# Mutating a nanobody against a Bacillaceae DUF2283 protein

The target is a DUF2283 domain-containing protein from Bacillaceae, possibly one domain of it, and the binder is a nanobody (VHH).

Target sequence: METRYKAIAVNEKDLFVSVYCNYVNLSDAKSAYQEDKDDSIVIEMTNNENRIGAVCIGIDEAERIALALLNISNSIKY

Starting design: QVQLVESGGGLVQAGDSLRVSCAGSGFTFSLLDLGWFRQAPGKEREFVASIFFSGRIYYADSVRGRFTISRDNAESMMYLQMNSLKPEDTAVYYCAATSKSDDDYDDPKKYAYWGQGTQVTVSS

A model of the two together, with the target as the first chain:
Amino acid sequence: METRYKAIAVNEKDLFVSVYCNYVNLSDAKSAYQEDKDDSIVIEMTNNENRIGAVCIGIDEAERIALALLNISNSIKY
Amino acid sequence: QVQLVESGGGLVQAGDSLRVSCAGSGFTFSLLDLGWFRQAPGKEREFVASIFFSGRIYYADSVRGRFTISRDNAESMMYLQMNSLKPEDTAVYYCAATSKSDDDYDDPKKYAYWGQGTQVTVSS
């Protein structure tokens, strides 16, 4: 799996939403999770490579967001 | 424009503690990755500590366990608490900041904004 996924905003040139792991190494992310730090997911917005908004969330919340995105997408497609 | 101003430097004796501060303005402070670097006379600027916007903290091996970095986003402040100071810690301490999301935490070239520095002198 890529360590960073980046999606461009509709009708924009340099405005992106990115998702990635808060930790450089996967082993550190696993250790933090086992220690109940659950802070491994970053969702950020950048303009011209500069951060203009961001949140750090846990894996459980990230999974809920992913499911919501899929439900919305599938409801529109199908 | 981001502006950074350090304060709190001074002359102390070995074994003492000292806290240096960095006041930020001109950008959303909570979105910045922040760092402390230091430079002794005749040496290259070296990494001391960093704290990412997300709360991740990194230290140079030479200061781990003695120094504590923190930030207060509400007041737009970063702090470096320096305990058990040694003469080898004598340097000008610089605060640094960047909004770039892929920055290498210990490379000074990645930081876009720098303060003017504050002198810390540790006597024997």
């Amino acid at each position: 799996m890529e360590t960073r996924y980046k999606a461009i905003a509709v009708n924009e040139k340099d405005l992106f939403v990115s998702v990635y792991c808060n930790y450089v190494n996967l082993s550190d992310a696993k250790s933090a999770y086992q220690e109940d730090k659950d802070d491994s997911i970053v969702i950020e917005m950048t303009n011209n490579e500069n951060r203009i908004g961001a949140v750090c969330i846990g894996i459980d919340e990230a999974e809920r967001i992913a499911l919501a995105l899929l439900n919305i997408s599938n409801s529109i497609k199908y | 424009q981001v502006q950074l101003v350090e304060s709190g430097g001074g002359l102390v004796q070995a074994g003492d503690s000292l806290r240096v501060s960095c006041a930020g303005s001109g950008f959303t402070f909570s979105l910045l990755d922040l760092g402390w670097f230091r430079q002794a006379p005749g040496k290259e600027r070296e990494f001391v500590a960093s704290i990412f916007f997300s709360g991740r903290i990194y230290y140079a091996d030479s200061v781990r366990g003695r120094f504590t970095i923190s930030r207060d986003n509400a007041e737009s402040m970063m702090y470096l608490q320096m305990n058990s100071l040694k003469p080898e810690d004598t340097a000008v301490y610089y605060c640094a900041a960047t909004s770039k999301s892929d920055d290498d935490y210990d490379d000074p070239k990645k930081y876009a904004y720098w303060g003017q520095g504050t002198q810390v002198t540790v006597s024997s």

Residues are numbered sequentially along each chain, without an antibody numbering scheme. All structures and binding effects are computed, with a model scoring each interface, and none is measured.

The starting design gathers around target Arg51. In CDR1, Leu31 lies against target Arg51, Ile52 and Gly53, and Asp33 forms a salt bridge with the arginine. In CDR2, Phe53 covers target Val42, Arg51 and Ala54, Ser54 hydrogen-bonds to target Asn22, and Arg56 rests on target Asn22 and Tyr23. In CDR3, Ser99 pairs its backbone with that of target Arg51, Lys100 forms a salt bridge with target Glu49, and Ser101 hydrogen-bonds to target Glu44.

## 1. Ser99Leu/Asp103Tyr

Ser99Leu/Asp103Tyr is far superior to the starting design by the score and becomes the running best. Leu99 trades a hydrogen bond to target Asn50 for packing. Where Asp103 has no lasting contact, tyrosine meets target Met1, Tyr20 and Val24 and hydrogen-bonds to the Cys21 backbone. Binder Tyr58 also engages target Val24. An aromatic ring plausibly suits this largely nonpolar patch, although the two mutations are not tested separately.

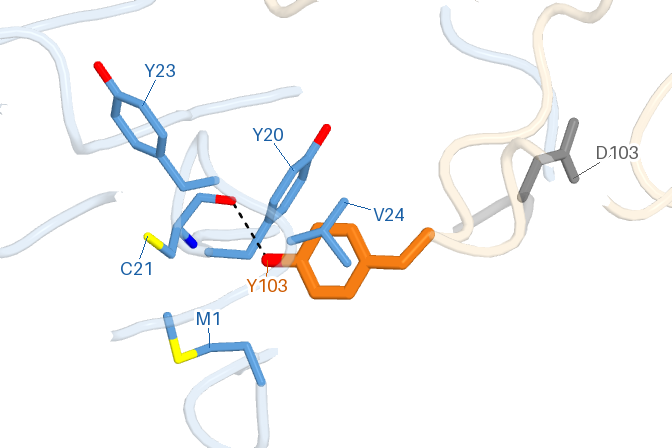
Asp103Tyr near target Met1, Tyr20, Cys21 and Val24, with the old binder overlaid on the new pose, the old side chain gray, the new one orange and target residues blue. Each close-up shows one of several predicted models, with close polar atoms joined by dashes; the description keeps to bonds found in a majority of the models.

## 2. Ser54Gly/Tyr105Phe

Ser54Gly/Tyr105Phe underperforms the running best in silico. Glycine lacks the hydroxyl that bonds to target Asn22, while Phe105 keeps tyrosine's contact with target Val24. The missing hydrogen bond is a likely cost.

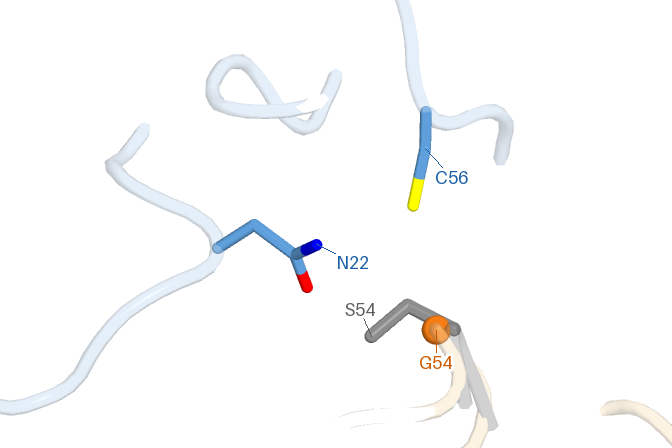
Ser54Gly beside target Asn22 and Cys56.

## 3. Leu99Asp/Tyr103Met

Leu99Asp/Tyr103Met is predicted to be damaging. Asp99 retains leucine's contacts, but Met103 reaches only target Val24, giving up Met1, Tyr20 and the bond to Cys21. A flexible nonpolar chain seems an incomplete substitute for a ring bearing a hydroxyl.

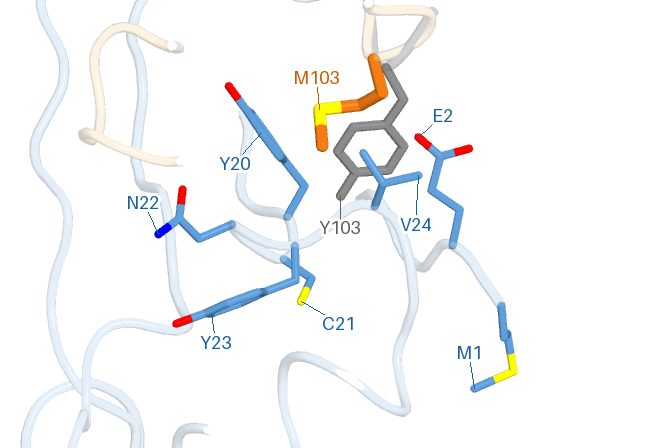
Tyr103Met near target Met1, Tyr20, Cys21 and Val24.

## 4. Leu99Met/Ser101Thr

By the score, Leu99Met/Ser101Thr is inferior. Met99 stops packing against target Asn50. In the running best, Ser101 hydrogen-bonds to target Arg4 and Glu44, whereas threonine bonds to the target Glu49 backbone. The pose shifts, bringing binder Asp102 close to that glutamate, where the like charges may repel.

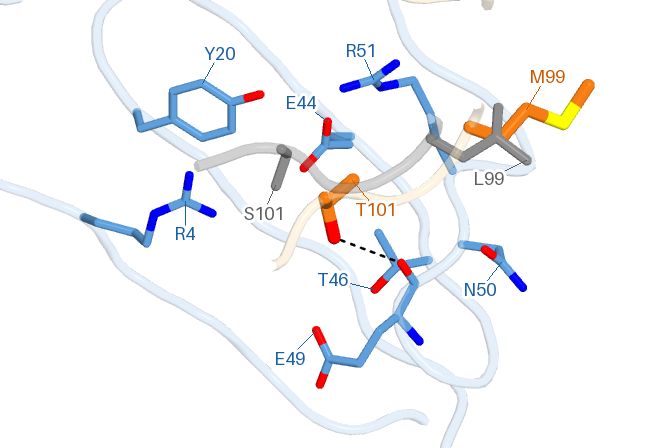
Leu99Met and Ser101Thr among target Arg4, Glu44, Glu49, Asn50 and Arg51.

## 5. Ser101Asp/Tyr105Lys

Ser101Asp/Tyr105Lys underperforms by a wide margin in silico. Asp101 gains a salt bridge to target Arg4 but puts a negative charge beside target Glu44, serine's other partner. Lys105 abandons target Val24, as does binder Tyr58. Repulsion and lost packing may both contribute.

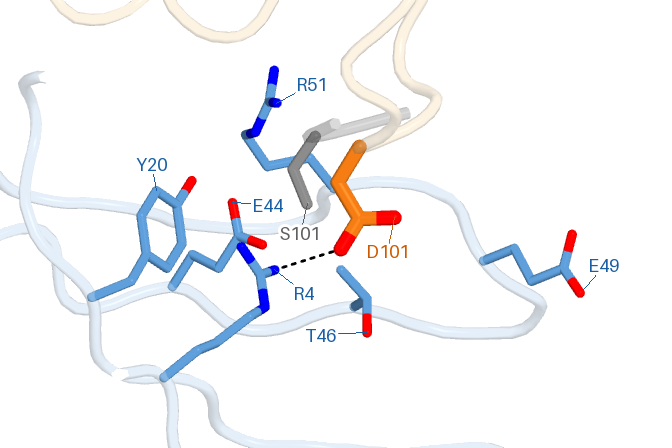
Ser101Asp near target Arg4, Glu44 and Thr46.

## 6. Leu31Trp/Phe52Met

Leu31Trp/Phe52Met is predicted to be severely damaging. Trp31 lies against target Gly53 and Ala54, losing leucine's packing against Arg51 and Ile52, and Met52 gives up a faint contact with target Val24. Binder Tyr58 and Tyr103 lose their bonds to the target backbone, suggesting a disturbance that spreads across the interface.

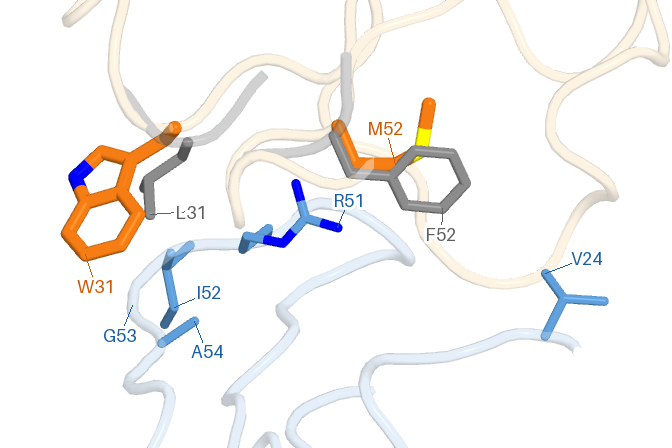
Leu31Trp and Phe52Met with target Val24, Arg51, Ile52, Gly53 and Ala54.

## 7. Leu99Trp/Ser101Asp

Leu99Trp/Ser101Asp is far inferior by the score. Trp99 touches target Asn50 and Arg51 but loses the backbone pairing with the arginine. Asp101 again sits beside target Glu44, and its salt bridge to target Arg4 apparently cannot offset the combined costs.

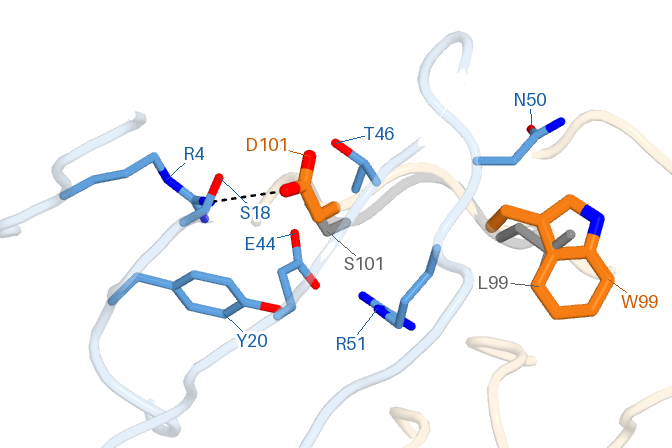
Leu99Trp and Ser101Asp near target Arg4, Glu44, Asn50 and Arg51.

## 8. Ser101Gln/Tyr105Trp

In silico, Ser101Gln/Tyr105Trp underperforms. Gln101 still bonds to target Arg4 and reaches Tyr20, but no longer bonds to Glu44. Trp105 stays on target Val24. The short serine may be better sized to link its two charged partners.

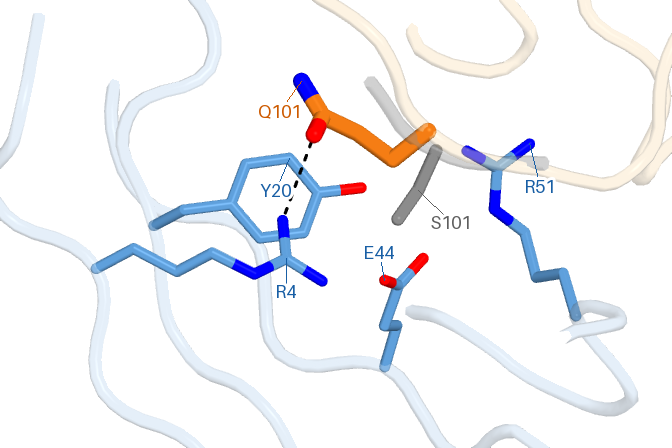
Ser101Gln with target Arg4, Tyr20 and Glu44.

## 9. Tyr58Leu/Tyr103His

The model predicts Tyr58Leu/Tyr103His to be highly damaging. Leu58 only grazes target Val24 and loses the bond to its backbone. Of tyrosine's partners, His103 keeps only target Tyr20. Both replacements are shorter and lack a hydroxyl, which probably loosens the hold on this patch.

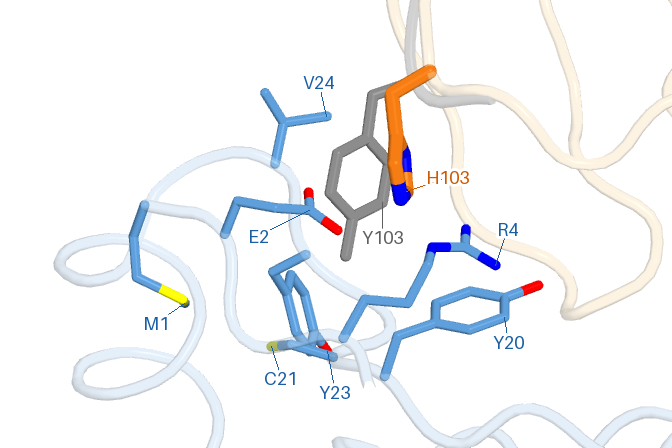
Tyr103His near target Met1, Tyr20, Cys21 and Val24.

## 10. Ser54Thr/Leu99Ser

Ser54Thr/Leu99Ser is predicted to be tolerated, about level with the running best, and is not carried forward. Thr54 keeps the bond to target Asn22 and adds packing against Asn22 and Cys56. Ser99 preserves the backbone pairing and regains its bond to target Asn50. Both changes may be neutral, or they may cancel.

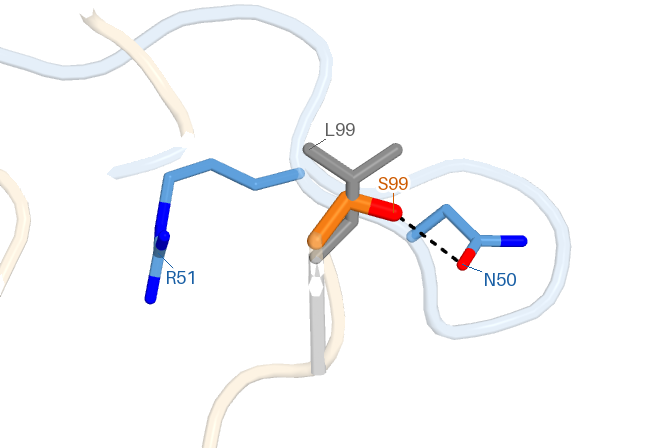
Leu99Ser beside target Asn50 and Arg51.

## 11. Arg56Ser/Tyr103Trp

Arg56Ser/Tyr103Trp greatly underperforms in silico. Ser56 hydrogen-bonds to target Asn22 but gives up arginine's contacts with target Tyr23 and Asp39. Trp103 finds no stable partner, so an aromatic ring alone seems insufficient to reproduce tyrosine's fit.

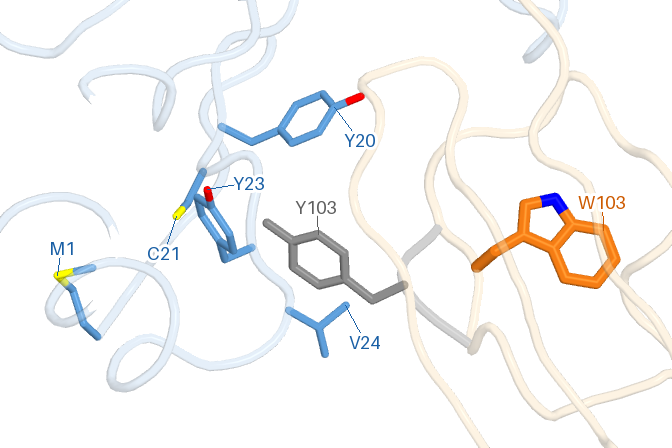
Tyr103Trp with target Met1, Tyr20, Cys21 and Val24.

## 12. Phe53Tyr/Tyr58Thr

By the score, Phe53Tyr/Tyr58Thr is greatly inferior. The model cannot place this mutant reliably, so its contacts offer no explanation. It adds a hydroxyl to the ring covering target Val42, Arg51 and Ala54 and removes a ring from target Val24, and either could matter.

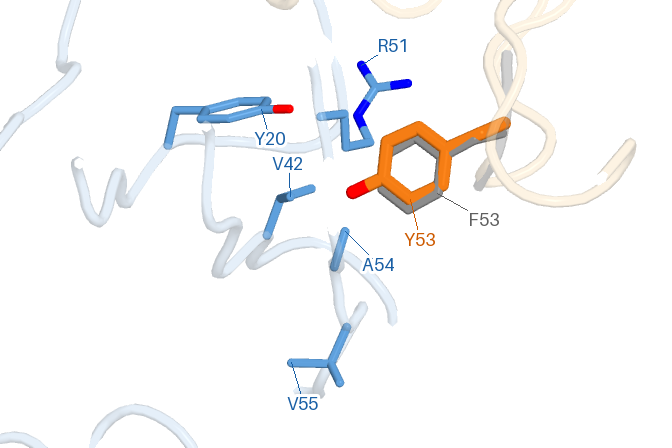
Phe53Tyr near target Val42, Arg51 and Ala54.

## 13. Ser54Asp/Tyr103Met

Ser54Asp/Tyr103Met is predicted to be very damaging. No trustworthy pose emerges. The mutations replace the hydrogen-bonding partners of target Asn22 and Cys21, but how the new residues behave is uncertain.

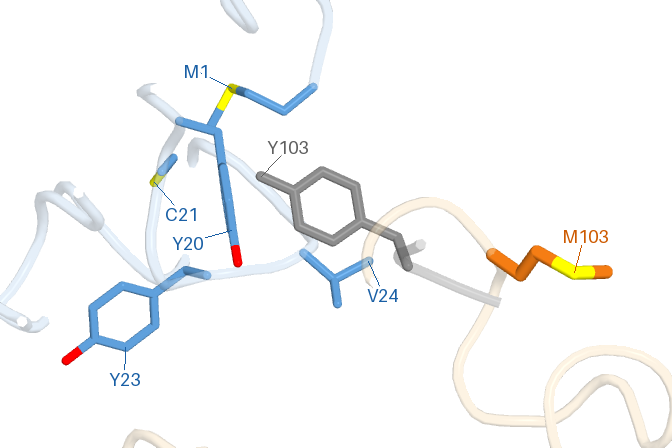
Tyr103Met, overlaid on the running best's pose, near target Met1, Tyr20, Cys21 and Val24.

## 14. Leu31Gln/Phe53Glu

Leu31Gln/Phe53Glu underperforms heavily in silico. Its placement is also uncertain. Leu31 and Phe53 provide nonpolar packing around target Arg51, and polar or charged replacements may be unable to sustain it.

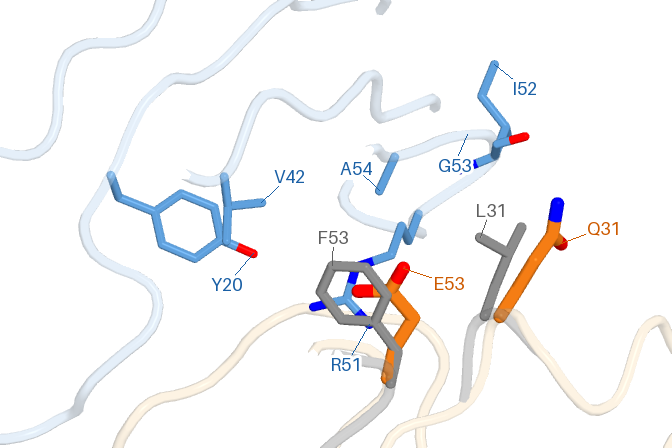
Leu31Gln and Phe53Glu, overlaid on the running best's pose, near target Val42, Arg51, Ile52 and Ala54.

## 15. Leu32Ser/Ser54Thr

Leu32Ser/Ser54Thr is predicted to be advantageous and becomes the running best. Binder position 32 only brushes target Arg51, before and after. Threonine keeps serine's bond to target Asn22 and, with an extra methyl group, settles against target Asn22 and Cys56. That packing is a plausible benefit, but it also appears in mutant 10 without a net gain, so Ser32 may contribute.

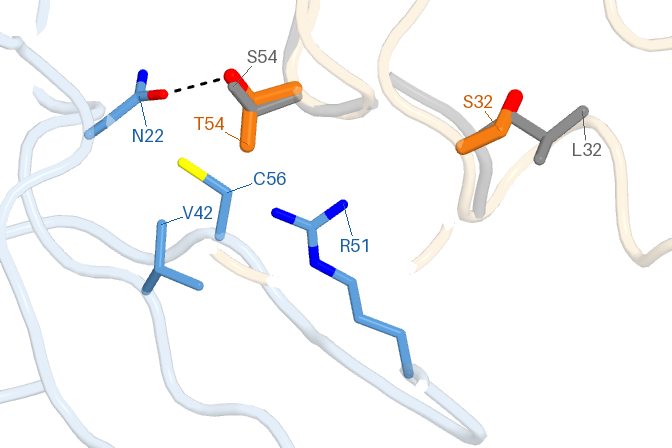
Leu32Ser and Ser54Thr with target Asn22, Val42, Arg51 and Cys56.

## 16. Leu99Ile/Tyr103His

Against the new running best, Leu99Ile/Tyr103His is far inferior by the score. Ile99 preserves leucine's contacts, whereas His103 loses target Tyr20, Cys21 and Val24, making it the likelier cause. Binder Phe53 also slips off target Val42.

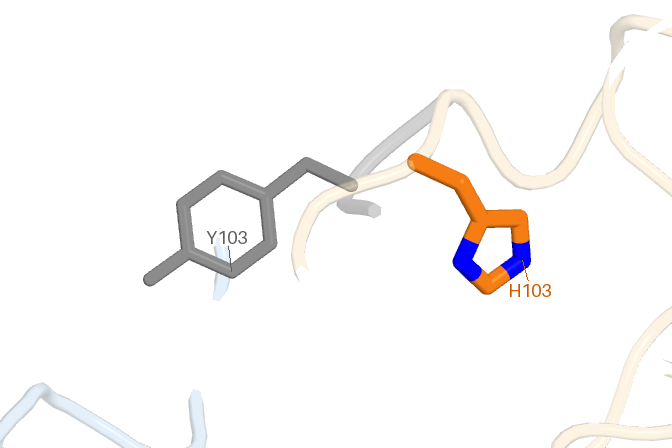
Tyr103His, with the old binder overlaid on the new pose and no target residue near enough to draw.

## 17. Thr54Ile/Tyr103Asn

Thr54Ile/Tyr103Asn is predicted to be strongly damaging. Ile54 packs like threonine but has no hydroxyl for target Asn22, and Asn103 makes no lasting contact. Binder Phe53, Arg56 and Tyr58 also lose contacts, suggesting a broader loosening.

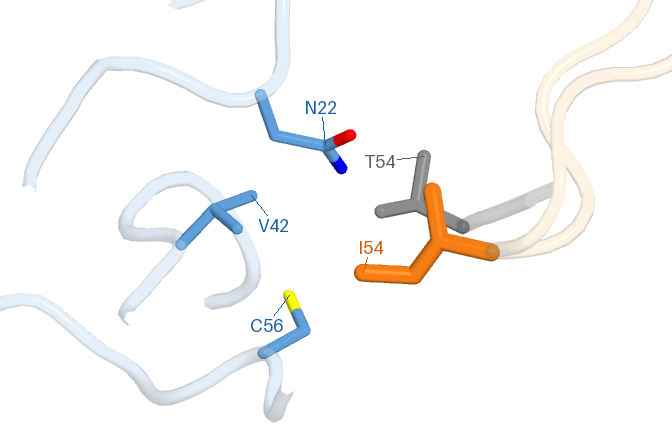
Thr54Ile beside target Asn22, Val42 and Cys56.

## 18. Tyr103Gly/Tyr105Glu

Tyr103Gly/Tyr105Glu underperforms in silico. Gly103 leaves the target, Glu105 only skims target Val24, and binder Tyr58 lets go of that valine. Binder Phe52 gains packing against target Tyr20 and Arg51, which may cushion the loss of both rings.

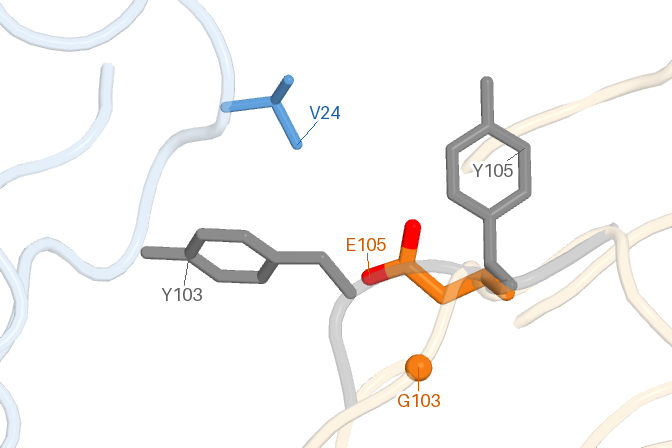
Tyr103Gly and Tyr105Glu near target Val24, with the old binder overlaid on the new pose.

## 19. Arg56Val/Ala112Asp

Arg56Val/Ala112Asp is comparable by the score, and the running best stands. Val56 keeps arginine's packing against target Tyr23 but not Asn22, and binder position 112 has no stable contact in either form. A positive charge at binder position 56 therefore appears dispensable.

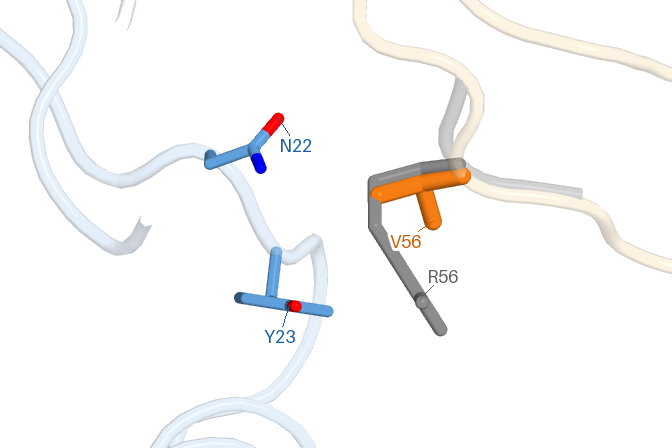
Arg56Val beside target Asn22 and Tyr23.

## The overall best design

The best design is mutant 15, which carries Leu32Ser/Ser54Thr/Ser99Leu/Asp103Tyr relative to the start. It is far superior to the starting design by the score, and its interface is predicted with moderate confidence.

Final sequence: QVQLVESGGGLVQAGDSLRVSCAGSGFTFSLSDLGWFRQAPGKEREFVASIFFTGRIYYADSVRGRFTISRDNAESMMYLQMNSLKPEDTAVYYCAATLKSDYDYDDPKKYAYWGQGTQVTVSS

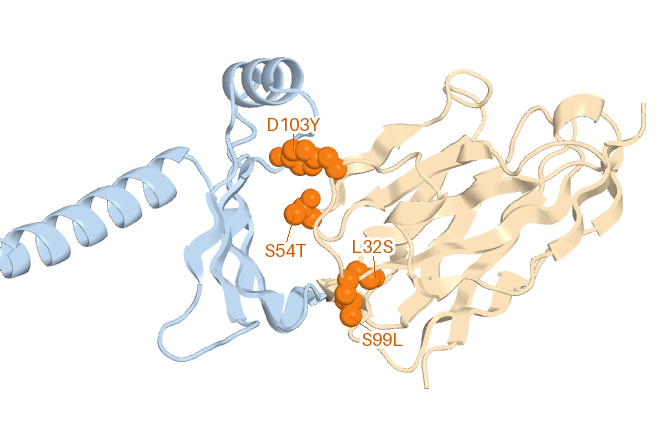
The whole final complex, with the target pale blue, the binder pale orange and side chains that differ from the start as orange spheres.

## What this target wants from a binder

Every mutant changes two residues, so preferences at single positions are inferences. The predictions most consistently favor tyrosine at binder position 103, where it lies against target Tyr20 and Val24 and bonds to the Cys21 backbone. Every mutant that replaces it underperforms. Binder Phe52, Tyr58 and Tyr105 complete an aromatic cluster around target Val24.

Around target Arg51, the predictions favor keeping the binder's nonpolar Leu31 and Phe53 and the backbone pairing at position 99, where leucine is retained but serine appears acceptable. The salt bridges from binder Asp33 and Lys100 remain, though no mutant tests them.

Small hydroxyl-bearing side chains are favored at two binder positions: Thr54 for target Asn22 and Cys56, and Ser101 for target Arg4 and Glu44. Binder position 56 seems to accept arginine or valine, both of which rest on target Tyr23.

The predictions argue against a negative charge beside target Glu44, tryptophan at binder positions 31, 99 or 103, more polar replacements for binder Leu31 and Phe53, losing the hydroxyl at binder position 54, and stripping the rings from around target Val24.